User: How can a nanobody grip a mostly helical site that mixes oily side chains with acidic and basic ones? The target is a DUF4248 domain-containing protein from Porphyromonas macacae.

Target sequence: MEKASNRQYGPERAMLEFRAYTFKELAGTYFPKHDPRQASRNLNNLIKSDSELHNVLRSHGWKPGRRLLTPLQVSVIGQYLGRPEEFFEIFGQ

Starting nanobody: DVQLQESGGGLVQAGGSLRLSCAASGSILSFLEVGWWRQAPGKEREFVARILLNGRIRLADSVKGRFTISIDSAENTLALQMNRLKPEDTAVYYCFAMNSDQYWGQGTQVTVSS

In silico complex, binder last:
């Protein structure tokens, strides 16, 4: 018998590692139950809506639309938004 | 579709307190973020406070220690408790909510007199 399972776009365990991520990969880590476009939109919206986070990211060389995030930029995002698992459990339920 | 309605604005003396509330037409816990922004006459709208769906809170430096943001899930409202108000806090305060789209309330006037 085949088991139907929920669609999973991002990694099964939402842990932030200290490394570079693509923006799409990081968004999928935060929102593994959303398709990649929606996950990226969610993450982008969260960054834009927090002007301090947005400013700190820019001070570390980030620009809107950038595909690659440095390990420091990833850490800053985690500092301001929290761990991905905090969102995954809410949306993954 | 999503509608936000602020209440609780008004005139208050410096040093006083005021509590703003924001009611949403849908469940407030369905948003990725809810928060408060404000706009003083002749100035750009500025961030005040927000709470993420995961419960994490941020406040602007200018209001830390004086303002508290909270969600009342029983009343389905977002609240902003404003203590030790200063004339510089005078502004229209806007409720903000976001998922894939952004939603704004119509605003409520807060005026702090000396």
């Amino acid at each position: 018998m085949e088991k139907a399972s929920n669609r999973q776009y991002g990694p099964e365990r939402a842990m932030l590692e200290f490394r570079a991520y693509t923006f799409k990969e990081l968004a999928g880590t935060y929102f593994p139950k959303h398709d990649p476009r929606q996950a990226s939109r969610n993450l982008n919206n969260l960054i834009k809506s927090d002007s301090e986070l947005h400013n700190v990211l820019r001070s570390h060389g980030w620009k809107p639309g950038r595909r690659l995030l440095t390990p420091l930029q990833v850490s800053v995002i985690g500092q301001y938004l929290g761990r991905p698992e905090e969102f995954f459990e809410i949306f993954g339920q | 579709d999503v509608q936000l309605q602020e209440s609780g604005g008004g005139l208050v003396q410096a040093g006083g307190s005021l509590r703003l509330s924001c009611a949403a037409s849908g469940s407030i816990l369905s948003f990725l973020e809810v928060g408060w922004w404000r706009q003083a006459p002749g100035k750009e709208r500025e961030f005040v406070a927000r709470i993420l769906l995961n419960g994490r809170i941020r406040l602007a430096d200018s209001v830390k220690g004086r303002f508290t943001i909270s969600i009342d899930s029983a009343e389905n409202t977002l609240a902003l408790q404003m203590n030790r108000l200063k004339p510089e806090d005078t502004a229209v305060y806007y409720c903000f909510a976001m998922n894939s789209d952004q939603y704004w309330g119509q605003g409520t006037q807060v005026t702090v007199s000396s």

Model: It has to cover the oily parts while giving any buried charge or polar group a partner. All structures and outcomes here are computed, with effects judged at the interface, and none is measured. Numbering runs sequentially along each chain, not by an antibody scheme. Each trial mutates the template, the best nanobody so far.

User: The first trial is N54→D with S100→V. In CDR2, N54 hydrogen-bonds to target E86 and the L81 backbone. In CDR3, the S100 backbone bonds to target R41 and N45. Does the pair raise, lower or preserve binding?

Model: It lowers predicted binding sharply, leaving no reliable placement on the target. Aspartate probably faces repulsion from E86 and lacks asparagine's donor group, though valine may contribute.

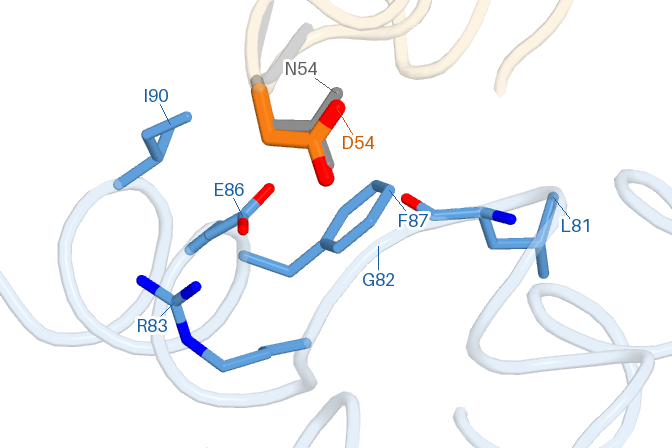
N54→D near target L81, E86 and F87, overlaid on the earlier pose, with the old side chain gray, the new one orange and target residues blue. Throughout, dashed lines are the polar contacts of just the one model drawn; the text counts only contacts that most of the models share.

User: Next come L52→Y and R56→N. L52 rests against target L81, while R56 lies against target G82 and forms a salt bridge with E86. Is affinity gained or lost?

Model: Predicted affinity is lost, and the binding geometry becomes uncertain. Tyrosine may crowd the leucine's spot, and neutral asparagine cannot form the salt bridge.

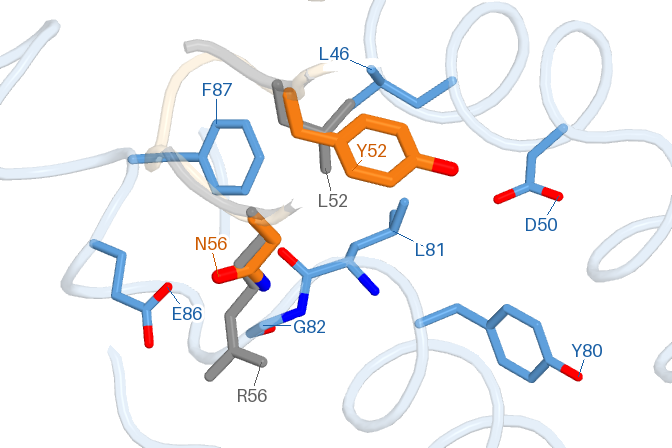
L52→Y and R56→N near target L81, G82 and E86, overlaid on the earlier pose.

User: L32, in CDR1, nestles against target F31, N42 and F91, and S100 bonds through its backbone. True or false: L32→T with S100→A would outperform the template.

Model: False, it is predicted to underperform badly, with no dependable pose. Alanine can keep backbone bonds, so I suspect the smaller, more polar threonine, which would cover the target's aromatic rings poorly.

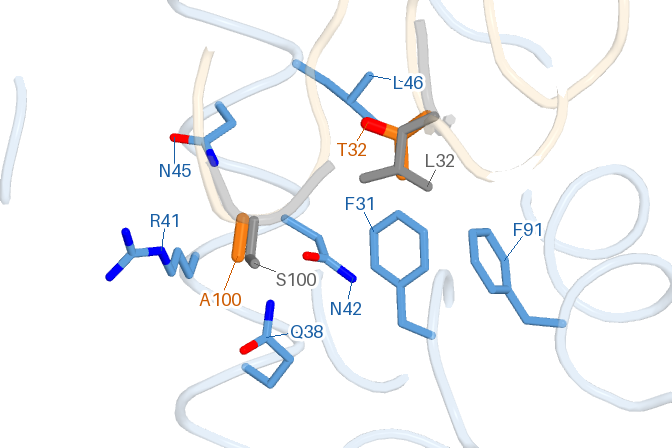
L32→T and S100→A near target F31, R41, N45 and F91, overlaid on the earlier pose.

User: L53 contacts target I90 and F91, and the N99 backbone bonds to target N45. Do L53→I and N99→D cost anything?

Model: No, predicted binding improves, and both mutations enter the template. I53 lies against target F87 and I90, while D99 keeps the backbone bond. Isoleucine's branching may suit this hydrophobic patch, but the credit cannot be divided.

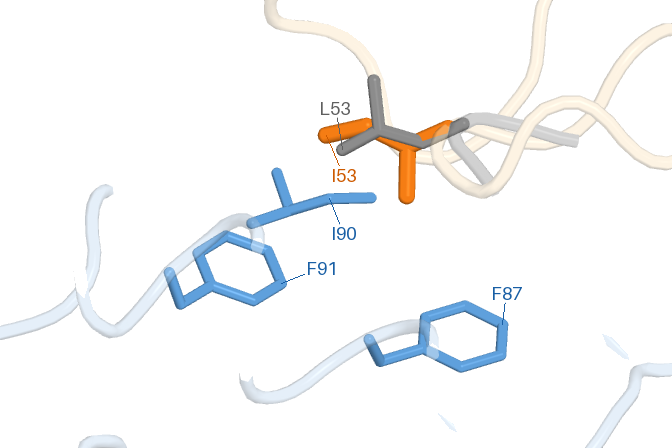
L53→I beside target F87, I90 and F91.

User: Now R56→T with M98→I. R56 pairs with target E86, and M98 lies against target N45, L46 and S49. Does binding rise, fall or hold?

Model: It falls steeply in the prediction, and no convincing complex emerges. Threonine is short and uncharged, so the missing salt bridge is a plausible cause, though the change at 98 is not ruled out.

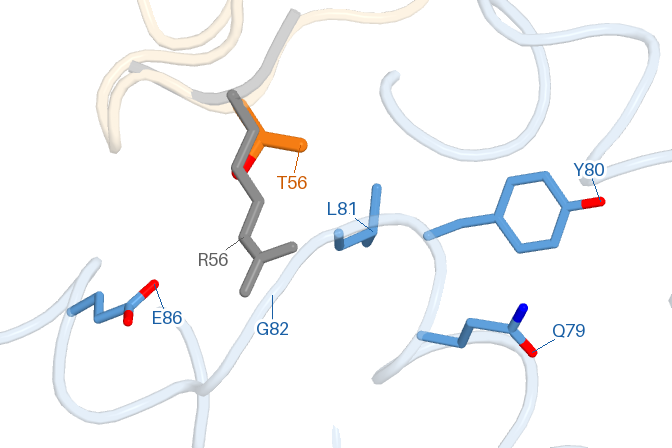
R56→T near target G82 and E86.

User: What about R56→N with F96→H? Besides R56's link to target E86, this alters F96, which touches target S49. More affinity or less?

Model: Much less is predicted, without a trustworthy pose. Losing the arginine is again a suspect, and the more polar histidine may also disturb packing at the base of CDR3.

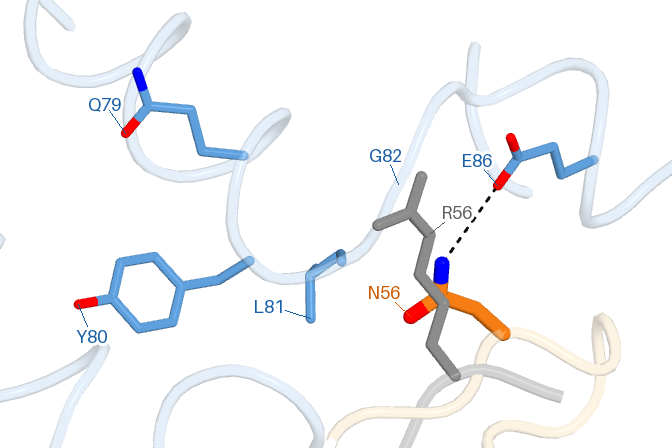
R56→N near target L81, G82 and E86.

User: L32 sits by target F31, N42 and F91. R58 forms salt bridges with target D50 and E52 and leans on Y80. True or false: L32→Y with R58→Y would beat the template.

Model: False, the prediction is far poorer, and the placement is unresolved. Tyrosine at 58 cannot balance the acidic pair, and at 32 it may be too bulky.

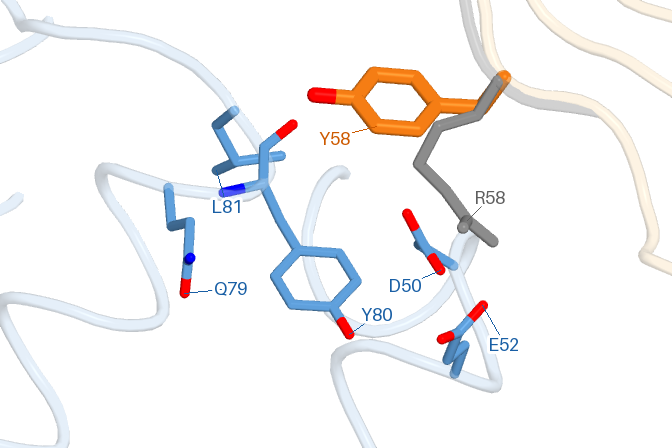
R58→Y near target D50, E52 and Y80, overlaid on the earlier pose.

User: E33 hydrogen-bonds to target S49, and M98 contacts target N45, L46 and S49. Is there a price for E33→M with M98→I?

Model: No, there is a predicted gain, and this becomes the template. M33 meets target L46 and S49, I98 keeps N45 and S49, and binder S100 gains a hydrogen bond to target E2. Removing a charge beside oily L46 may outweigh the lost bond. Since I98 is tolerated here, R56→T looks the likelier cause of that earlier loss.

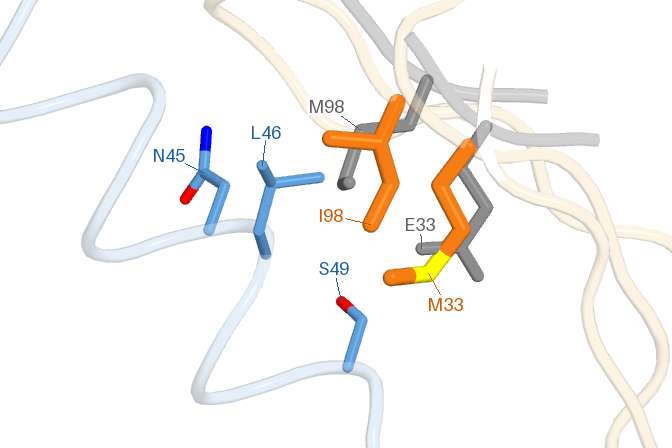
E33→M and M98→I beside target N45, L46 and S49.

User: Take L29→S with M33→G. L29 has no persistent target contact, while M33 touches target L46 and S49. Is binding raised, lowered or preserved?

Model: Raised, by prediction, so both are carried forward. Neither new residue makes steady contact. However, binder L52 and I98 now reach target L46, and binder F47 meets target S49 as binder W37 leaves it. Glycine may let its neighbours close in while keeping position 33 uncharged. The contacts do not explain any effect of S29.

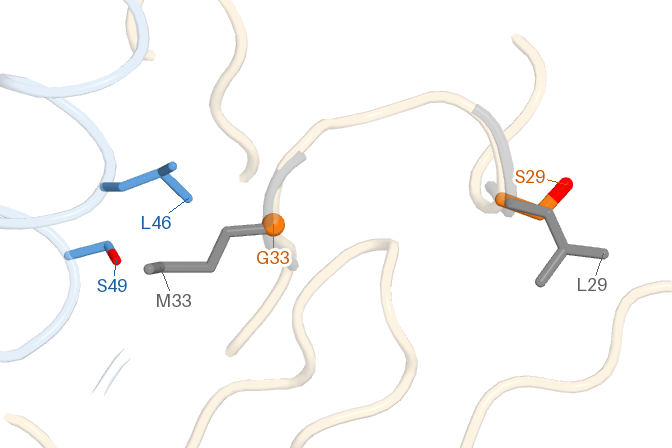
L29→S and M33→G, with target L46 and S49.

User: Consider R56→N with R58→Y, at the arginines that pair with target E86, D50 and E52. Does affinity go up or down?

Model: Far down in the model, which finds no credible arrangement. These acids lose their arginine partners together, probably removing much of what orients CDR2.

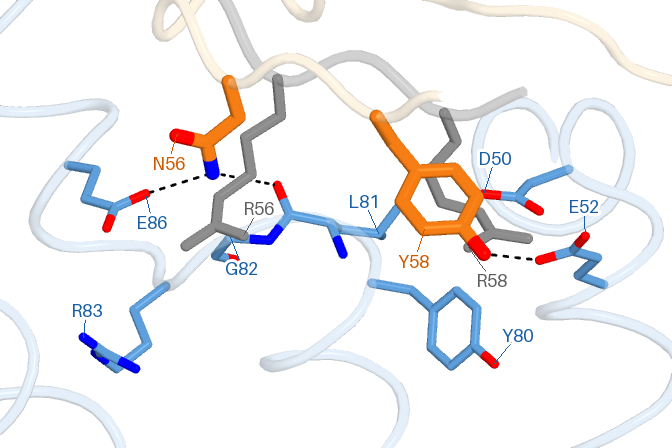
R56→N and R58→Y near target D50, E52, Y80 and E86.

User: L52 contacts target L46 and L81, and I53 contacts target M1, F87 and I90. True or false: L52→V with I53→Y would do better than the template.

Model: False, it is predicted to do much worse. V52 keeps L46 but loses L81, and Y53 spreads across target F31, F87, I90 and F91. Binder L32 loses F91, and hydrogen bonds disappear from binder N54 to target E86 and from the S100 backbone to target N42. Valine seems too short, and the ring may displace its neighbours.

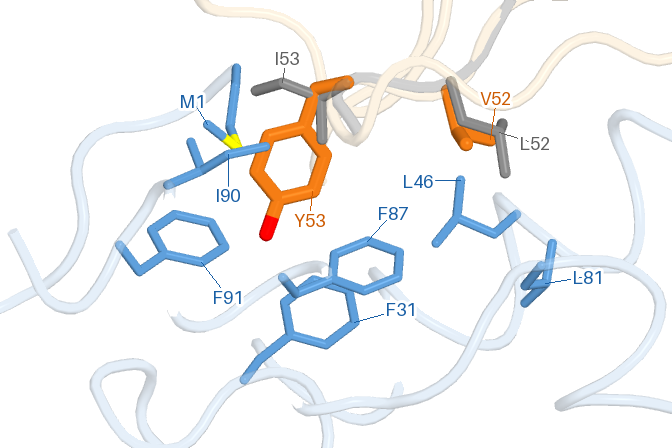
L52→V and I53→Y among target L46, L81, F31, F87, I90 and F91.

User: R56 pairs with target E86, and Q102 hydrogen-bonds to target N45. Do R56→S and Q102→D cost any binding?

Model: Yes, predicted binding drops. S56 only grazes target Y80 and L81, and D102 only brushes N45. Both seem too short to keep the old interactions, and a new bond from binder S100 to target Q38 does not compensate.

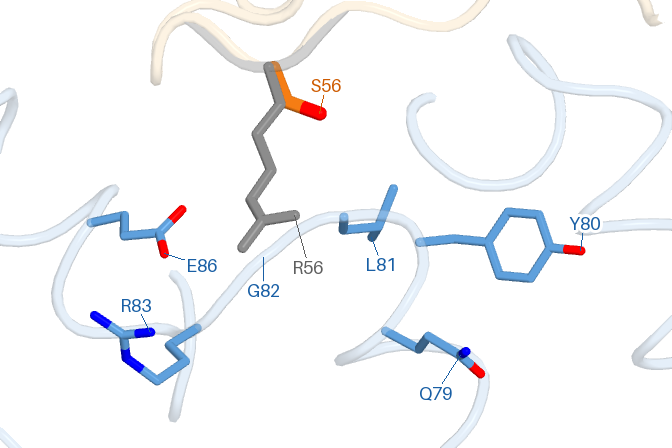
R56→S near target Y80, L81 and E86.

User: F96 touches target S49, and the D99 backbone bonds to target N45. Do F96→T and D99→I strengthen, weaken or preserve binding?

Model: They weaken it in the prediction. T96 has no steady contact, and I99 touches target M1 but loses the backbone bond. Binder W37 and I98 pick up S49, yet L52 loses target L46, and the S100 bond to N42 and Q102 bond to N45 vanish. CDR3 may have shifted along the helix.

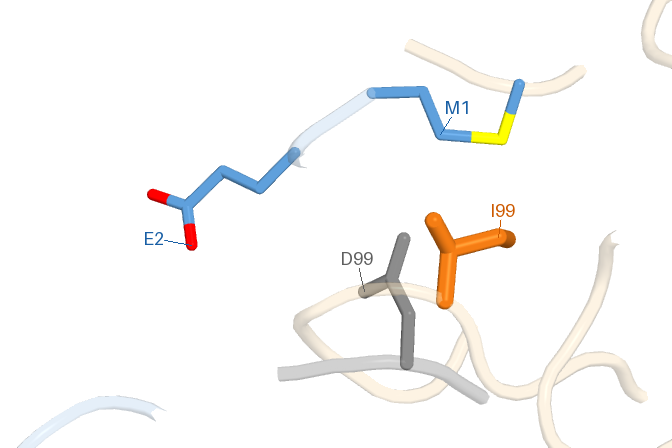
D99→I near target M1 and E2.

User: Next is R58→V with F96→L, changing the partner of target D50 and E52 and the ring against target S49. Gain or loss of affinity?

Model: A large predicted loss, with the pose in doubt. Valine offers the acids no charge, which may be explanation enough, so leucine's own effect remains unclear.

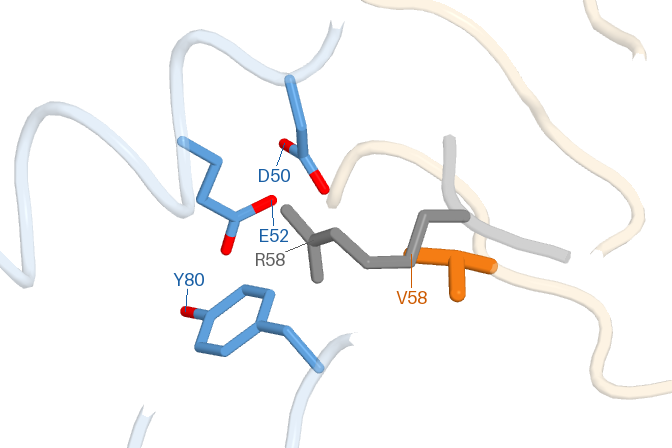
R58→V near target D50, E52 and Y80.

User: I53 lies against target M1, F87 and I90, and R58 against target D50, E52 and Y80. True or false: I53→F with R58→L would surpass the template.

Model: False, it is expected to fall far short, with no well-defined complex. Leucine can mimic arginine's hydrocarbon stem but not its charged tip, and a ring at 53 may again cause crowding.

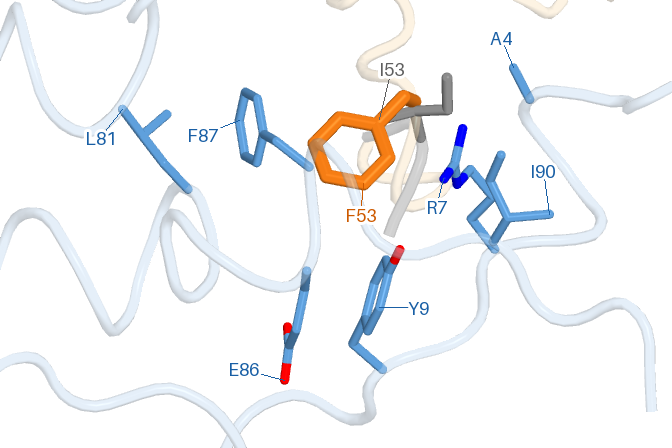
I53→F near target L81, F87 and I90.

User: S30 only skims target M1, while R58 pairs with target D50 and E52. Do S30→A and R58→D carry a cost?

Model: Yes, a heavy predicted one, and no reliable pose remains. Aspartate puts a negative charge beside the acidic pair, a likelier cause than trimming a peripheral serine.

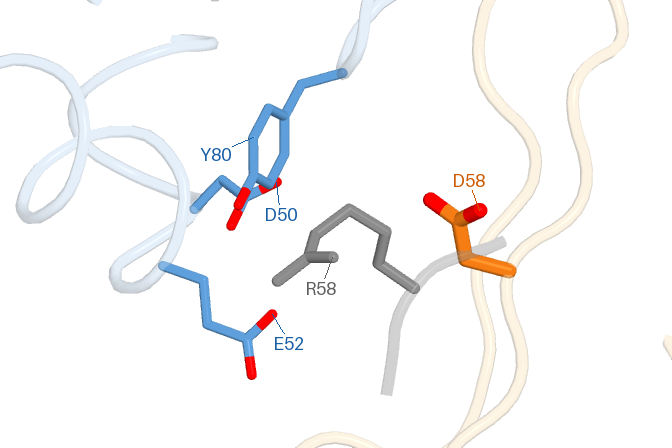
R58→D near target D50, E52 and Y80.

User: Which design comes out best overall?

Model: The template carrying L29→S, E33→G, L53→I, M98→I and N99→D. Its interface is confidently modelled, and its predicted binding is far better than the start's.

Final nanobody: DVQLQESGGGLVQAGGSLRLSCAASGSISSFLGVGWWRQAPGKEREFVARILINGRIRLADSVKGRFTISIDSAENTLALQMNRLKPEDTAVYYCFAIDSDQYWGQGTQVTVSS

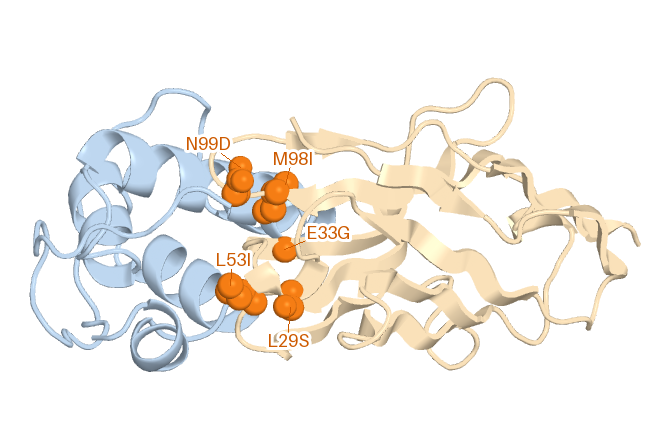
The whole final complex, with the target pale blue, the binder pale orange and side chains that differ from the start as orange spheres.

User: What does this target want from a binder?

Model: The predictions favor long, positive side chains facing its acids: binder R50 and R58 at target D50, R58 at E52, and R56 at E86. Every variant replacing R56 or R58 loses ground, although each carries a second mutation. Neutral N54 supplies hydrogen bonds to target E86 and the L81 backbone.

On the oily surface they favor medium aliphatic residues: binder L32 against target F31 and F91, L52 against L46 and L81, I53 against F87 and I90, and I98 against L46. Glycine at 33 appears to leave room for that packing. In CDR3, they favor keeping F96 at target S49, D101 paired with target R41, and the bonds from D99, S100 and Q102 to target N45.

They argue against acids at binder positions 54 and 58, aromatic rings at 32, 52 and 53, and shorter side chains where the arginines reach the target's acids.